# Fitting a minibinder to a helix-turn-helix regulator

The surface this binder covers is largely helical, with aromatic and aliphatic side chains set among polar and charged ones. It belongs to a helix-turn-helix transcriptional regulator from Fructilactobacillus sanfranciscensis.

Target sequence: MKEYPKDPEFKRFYDEEASKTELALAVKSLRDQFGLSQVEFAKLVGKTQPIISRIETGETNPSFKLLNEIADKTNKKIEIKFV

Starting minibinder, 89 residues: SVIFITKKPLKRYAAFIFYAKHLRLQIKKKLKKAGKLKGDKEEDEEAIDAEFDKAMEKGPTEDMFLENPELVDLGMEKGKEYYKALKAQ

The two are predicted to dock like this:
């Protein structure tokens, strides 16, 4: 079995990229709560399927404005915590 | 409620993200070699998105990564390939 990255340069790259996955997973998890496809979820929040896909796959970091729009349309509130 | 936590994201989902980034890069290269990219960012992104969605129908999908811890190794392998491609010119 392969371990986490041993190459120090790749490990730094991994850590930086992995830190961006929380927003992607949060949006994915919210969509899963509603049991919706990306197309259906996009309609619910007033966006397009490509926008949802890019967020969920880490291609695009959503702006705080976009996250608020998603939260509003799904009756959620955004909480920010530094841990 | 939606909660941001800025540390230690889910390992399986991070692996999927690396897999997805690598897949998009490979799709972009394939479309460029086939002469199907025009240099317009929006049009090229739409073409890449369409091929990415087709690949996701075959799998492995994000749900498969979340359900199958053995796919973490695949995601890490593709992440290394992606990193090397970014360093190459």
């Amino acid at each position: 079995m392969k371990e986490y990255p041993k190459d120090p340069e790749f490990k730094r790259f991994y850590d930086e990229e992995a830190s961006k996955t929380e927003l992607a997973l949060a949006v994915k998890s919210l969509r899963d709560q509603f049991g919706l496809s990306q197309v259906e979820f996009a309609k619910l929040v007033g966006k397009t399927q490509p926008i949802i896909s890019r967020i969920e796959t880490g291609e695009t970091n959503p702006s705080f404005k976009l996250l608020n729009e998603i939260a509003d349309k799904t009756n959620k509130k955004i909480e920010i915590k530094f841990v | 409620s939606v909660i941001f936590i800025t540390k230690k994201p889910l390992k399986r989902y991070a692996a999927f993200i690396f897999y997805a980034k690598h897949l998009r890069l490979q799709i972009k290269k394939k479309l460029k070699k086939a002469g199907k990219l025009k240099g317009d960012k929006e049009e090229d992104e739409e073409a890449i998105d369409a091929e990415f969605d087709k690949a996701m129908e075959k799998g492995p999908t994000e749900d498969m990564f979340l359900e199958n811890p053995e796919l973490v190794d695949l995601g890490m392998e593709k992440g290394k390939e992606y990193y090397k491609a970014l360093k190459a010119q």

All structures and binding outcomes here are computed predictions, with no laboratory measurement behind them. Each candidate is made from, and compared with, the working design, meaning the best one so far. Mutations are always in the binder.

## F18V and E45D

What happens when F18V and E45D shorten side chains in helices 1 and 2?

The pair is predicted to be harmful. Binder F18 originally rests on target F13, Y14 and E17, while binder E45 forms a salt bridge with target R54. The candidate cannot be placed reliably on the target, and either mutation could be responsible.

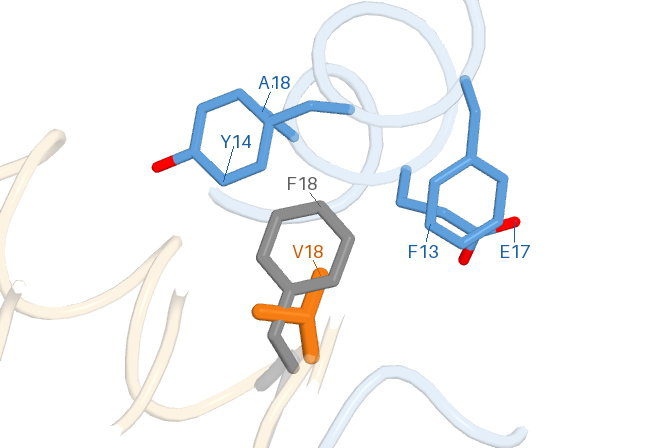
F18V is shown by target F13, Y14, E17 and A18, with the old side chain gray, the new one orange and target residues blue. Only one of the repeated predictions is pictured each time, with dashes for its possible hydrogen bonds; the text counts only contacts that most of the models share.

## Y83F and L86E

How does helix 4 respond to Y83F with L86E?

This combination is predicted to be harmless, with no gain, so the starting design stays. Binder F83 still lies against target E9, F10 and F13 but lacks tyrosine's hydrogen bond to E9. Binder E86 gives up leucine's contact with target F13. The lost interactions appear dispensable here.

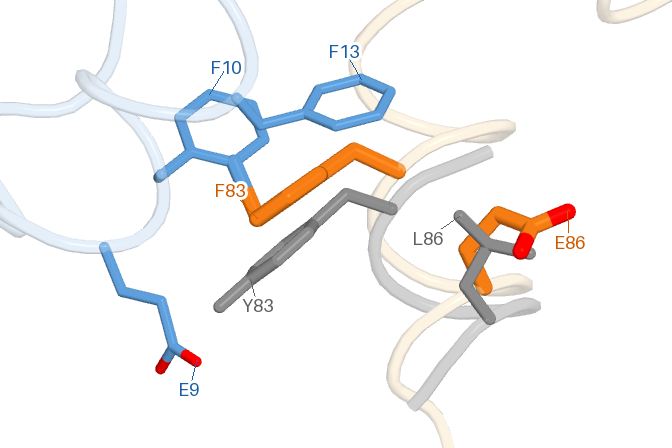
Y83F and L86E appear beside target E9, F10 and F13.

## F18M

Can methionine stand in for phenylalanine in F18M?

The swap is predicted to be harmful. No dependable binding arrangement emerges to replace the ring's packing on target F13, Y14 and E17. Methionine is also hydrophobic, so shape or rigidity probably matters too.

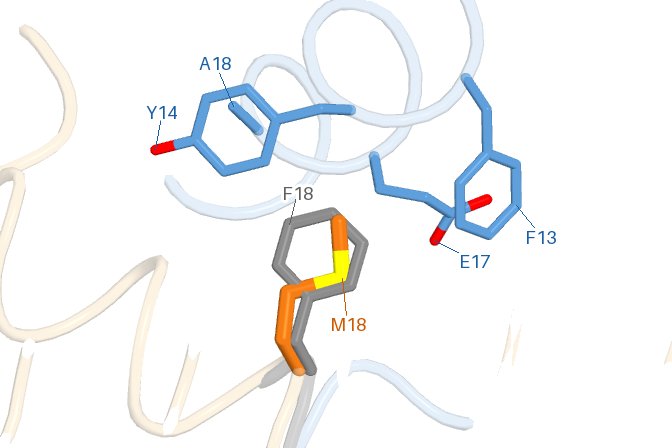
F18M is drawn with target F13, Y14, E17 and A18.

## A14Q

What does A14Q, a longer polar side chain in helix 1, do?

It is predicted to be helpful and enters the working design. Alanine only grazes target Y14 and T21, whereas glutamine packs against both and hydrogen-bonds to T21. Its reach and amide group seem to suit this partly polar spot, although some polar contacts elsewhere are lost.

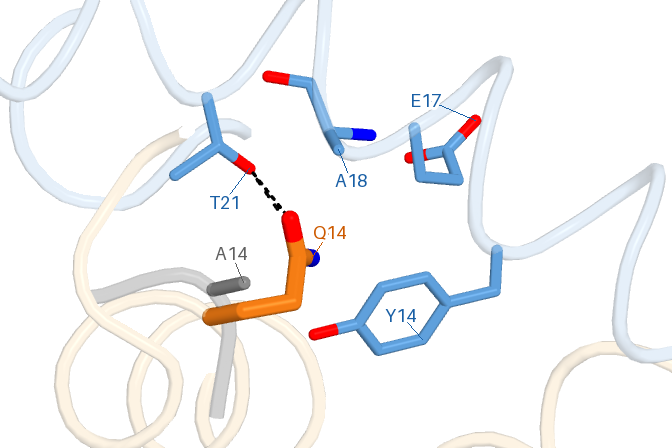
A14Q sits near target Y14, E17, A18 and T21.

## F18Y

Does the hydroxyl added by F18Y matter?

Yes, it is predicted to be severely harmful. Binder F18 nestles among target F10, F13, Y14 and E17, but the tyrosine version has no trustworthy placement. The hydroxyl may be crowded or lack a hydrogen-bond partner.

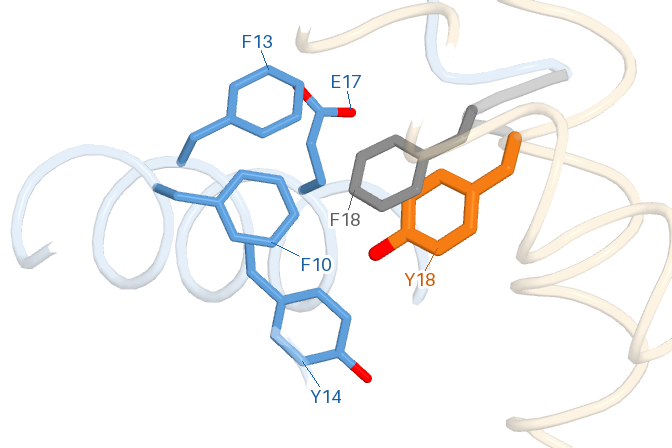
F18Y is shown with target F10, F13, Y14 and E17.

## I17L and R24N

How do I17L and R24N fare together in helix 1?

They are predicted to be very harmful. In the working design, binder I17 touches target T57 and G58, and binder R24 lies against target E59, near the like-charged target R54. The mutated complex is too uncertain to show which change matters.

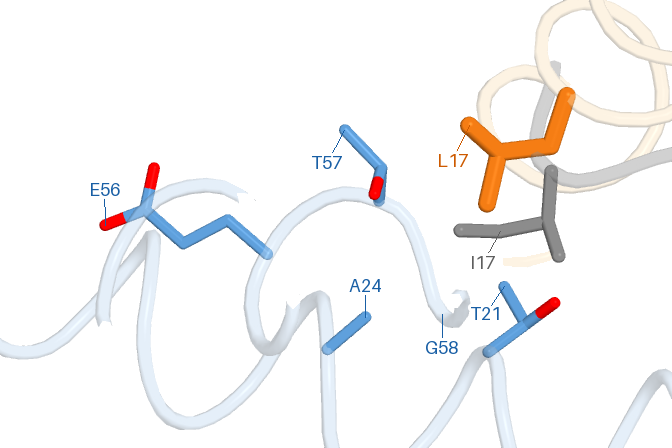
I17L appears with target T21, A24, E56, T57 and G58.

## L10I

What follows from moving a side-chain branch with L10I?

The change is predicted to be harmless but no better, and it is not kept. Leucine only brushes target L25, while isoleucine meets target T21, E22 and L25. Extra contacts do not necessarily make a better design.

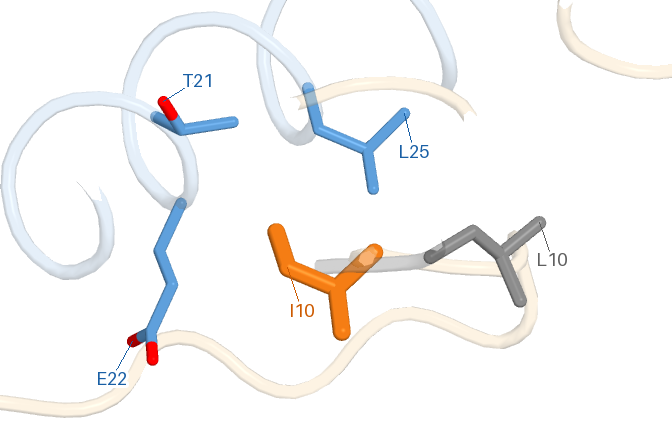
L10I lies beside target T21, E22 and L25.

## F18V

What does F18V do alone, with binder Q14 now present?

By itself, it is predicted to be harmful. The model cannot settle on a convincing complex, perhaps because valine is too short to replace the ring against target F10, F13, Y14 and E17.

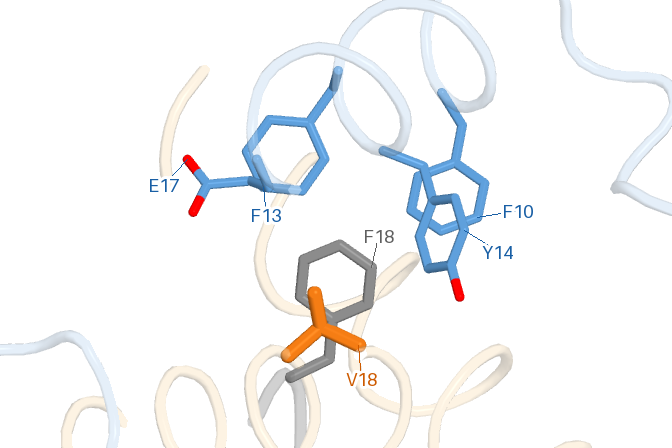
F18V is drawn among target F10, F13, Y14 and E17.

## I17Y and R24N

What if R24N is paired with I17Y?

This pairing is predicted to be severely harmful. Binder I17's contacts with target T57 and G58, and binder R24's with target E59, give way to an unreliable complex. Both pairings contain R24N, which makes it a suspect, though tyrosine's bulk could also contribute.

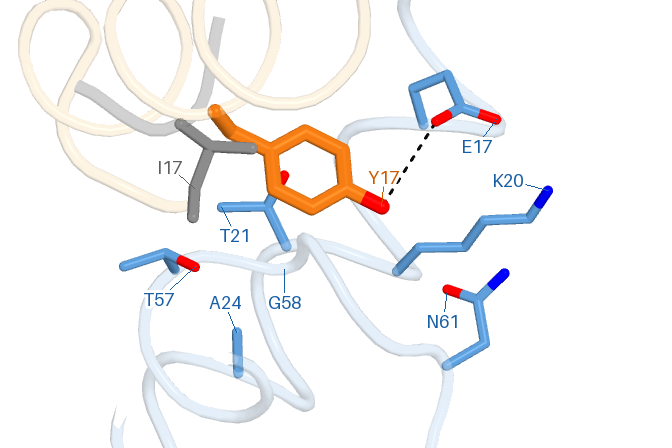
I17Y is shown near target residues including T21, A24, T57 and G58.

## Y13M

How does Y13M, trading a ring for a flexible chain, turn out?

It is predicted to be harmful. Binder Y13 in helix 1 spans target T21, A24, L25 and K28 and hydrogen-bonds to the backbone of target E56. Methionine keeps only L25, and nearby binder F16 loses target T57. Tyrosine probably anchors this stretch.

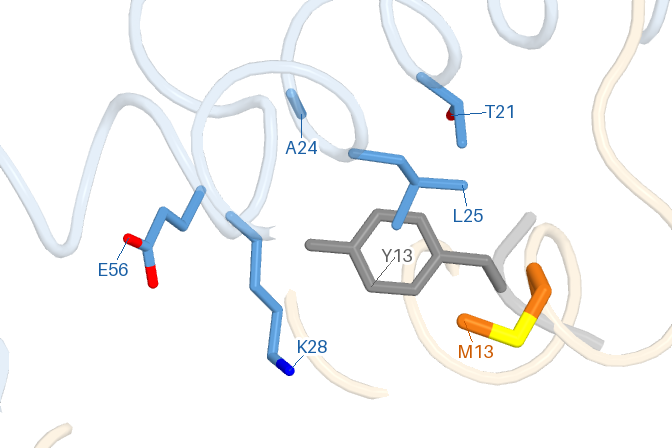
Y13M appears with target T21, A24, L25, K28 and E56.

## Q14F

What comes of replacing an amide with a ring in Q14F?

The replacement is predicted to be harmful. Phenylalanine retains target Y14 and T21 and adds target E17 and A18, but it cannot make glutamine's hydrogen bond to T21. That polar match may count for more than wider packing.

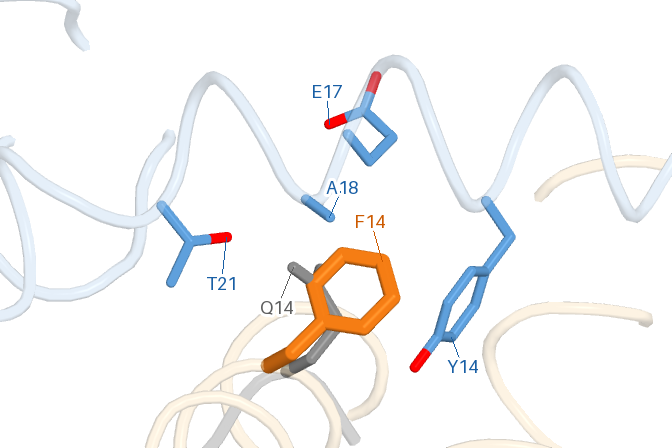
Q14F faces target Y14, E17, A18 and T21.

## P9K

What is the effect of P9K near the start of helix 1?

Lysine is predicted to be helpful and is carried forward. Proline packs against target A18 and T21, whereas lysine merely skims target L25 and S29. In the preceding loop, however, binder I3 gains target S29, and binder I5 gains target L25 and A26. The benefit may come from this loop resettling.

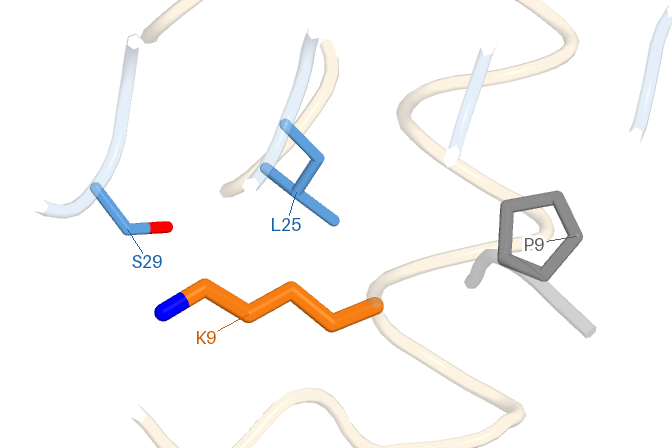
P9K is shown by target L25 and S29, with the old binder laid onto the new pose.

## D53L

How does helix 2 take the loss of a charge in D53L?

The mutation is predicted to be helpful and joins the working design. Aspartate hardly reaches target Q49 and S53. Leucine rests on Q49, and binder D49 gains contact with target P50, suggesting that a nonpolar side chain seats this helix better.

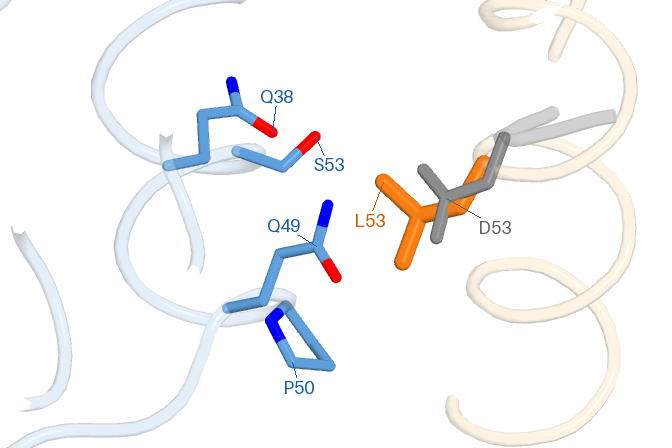
D53L appears near target Q38, Q49, P50 and S53.

## K8E and I17V

What results when K8E reverses a charge and I17V trims a side chain?

Together they are predicted to be helpful, and both are kept. Binder position 8 makes no lasting target contact either way. Valine at binder position 17 keeps target T57 but loses isoleucine's contact with target T21. The contacts do not explain the gain.

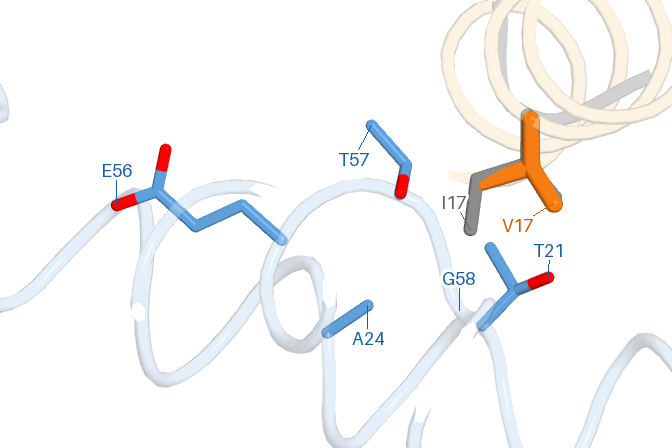
I17V is drawn with target T21, A24, E56, T57 and G58.

## E62A and K80Y

How do E62A in helix 3 and K80Y in helix 4 perform?

This candidate is predicted to be helpful and becomes the working design. Where lysine touches only target F10, binder Y80 also reaches target Y4 and hydrogen-bonds to target D7. Binder D73 gains a salt bridge with target K2.

Meanwhile, E62A sacrifices a salt bridge with target R31 and most contact with target K28, but removes a negative charge near target E56. Better packing, less repulsion or both could account for the result.

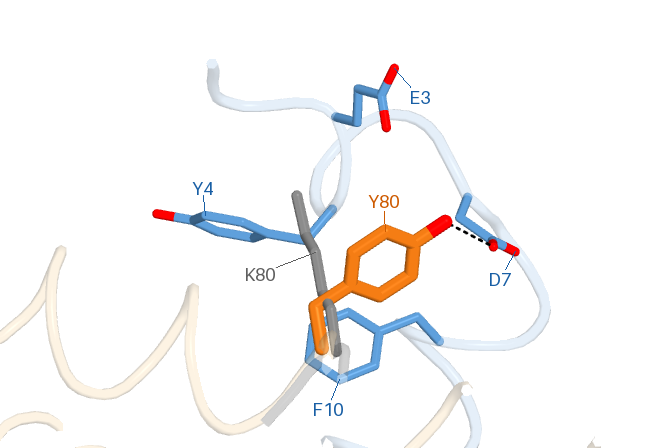
K80Y sits beside target E3, Y4, D7 and F10.

## V17L

What does leucine do at binder position 17 when V17L comes alone?

It is predicted to be harmless, with no advantage, so valine stays. Leucine keeps target T57 and adds target T21, while binder Q14's contacts shift. This tolerance casts further suspicion on R24N in the earlier pairs, although the surrounding design has changed.

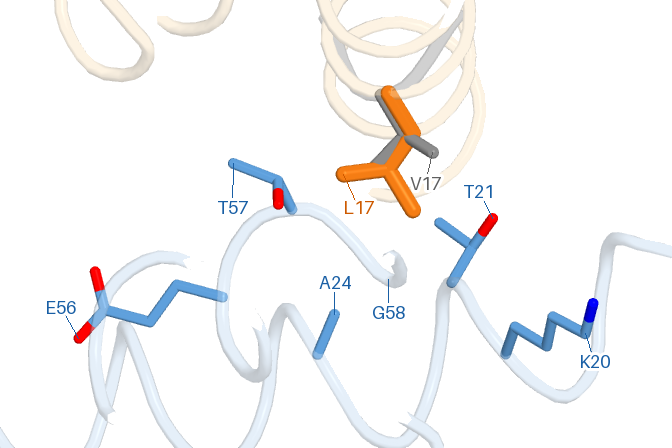
V17L is shown with target K20, T21, A24, E56, T57 and G58.

## F18W and Y80R

What happens when F18W enlarges a ring and Y80R introduces a charge?

The combination is predicted to be harmful. Tryptophan preserves phenylalanine's contacts with target F10, F13, Y14 and E17. Arginine keeps target F10 but loses target Y4 and D7, and binder D73 loses its salt bridge to target K2. These losses point toward Y80R without clearing F18W.

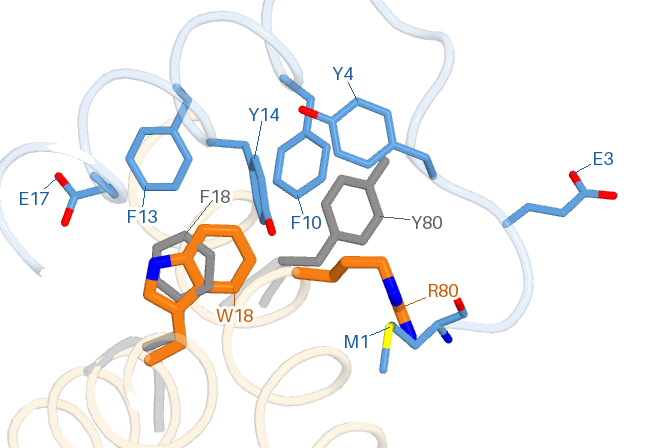
F18W and Y80R appear among target residues including Y4, F10, F13, Y14 and E17.

## The resulting design

The best design overall carries K8E, P9K, A14Q, I17V, D53L, E62A and K80Y. It is predicted to be far better than the start, and its interface is modelled with confidence.

Final sequence: SVIFITKEKLKRYQAFVFYAKHLRLQIKKKLKKAGKLKGDKEEDEEAIDAEFLKAMEKGPTADMFLENPELVDLGMEKGYEYYKALKAQ

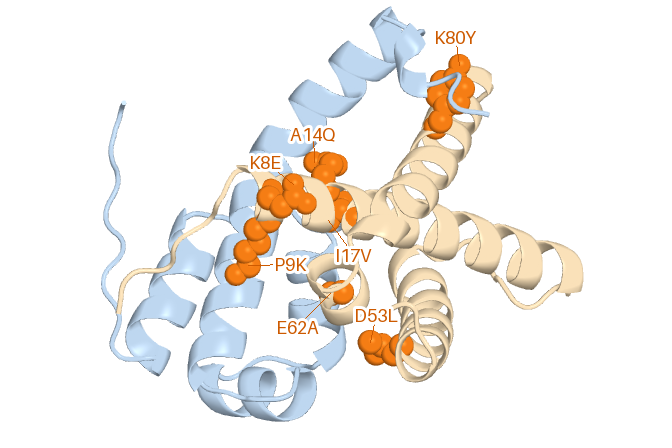
The whole complex shows the target in pale blue and the binder in pale orange, with side chains that differ from the start as orange spheres.

## What this target wants from a binder

The predictions favor an interface centered on binder helix 1. Phenylalanine at position 18 fits the aromatic patch of target F10, F13 and Y14. Binder position 13 suits tyrosine, which combines broad packing with a hydrogen bond to the backbone of target E56, and binder position 14 suits glutamine, which hydrogen-bonds to target T21. A modest aliphatic residue, valine or leucine, serves at binder position 17 against target T57.

Around this center, the predictions favor lysine over proline at binder position 9 and leucine over aspartate at 53. Binder Y80, reaching target Y4 and D7, is supported together with A62, as is binder E8 together with V17. Binder positions 10, 83 and 86 tolerate the substitutions tried.

The predictions argue against valine, methionine and especially tyrosine at binder position 18, methionine at 13 and phenylalanine at 14. Keeping binder R24 and avoiding F18W with Y80R also look prudent, though that evidence comes only from paired mutations.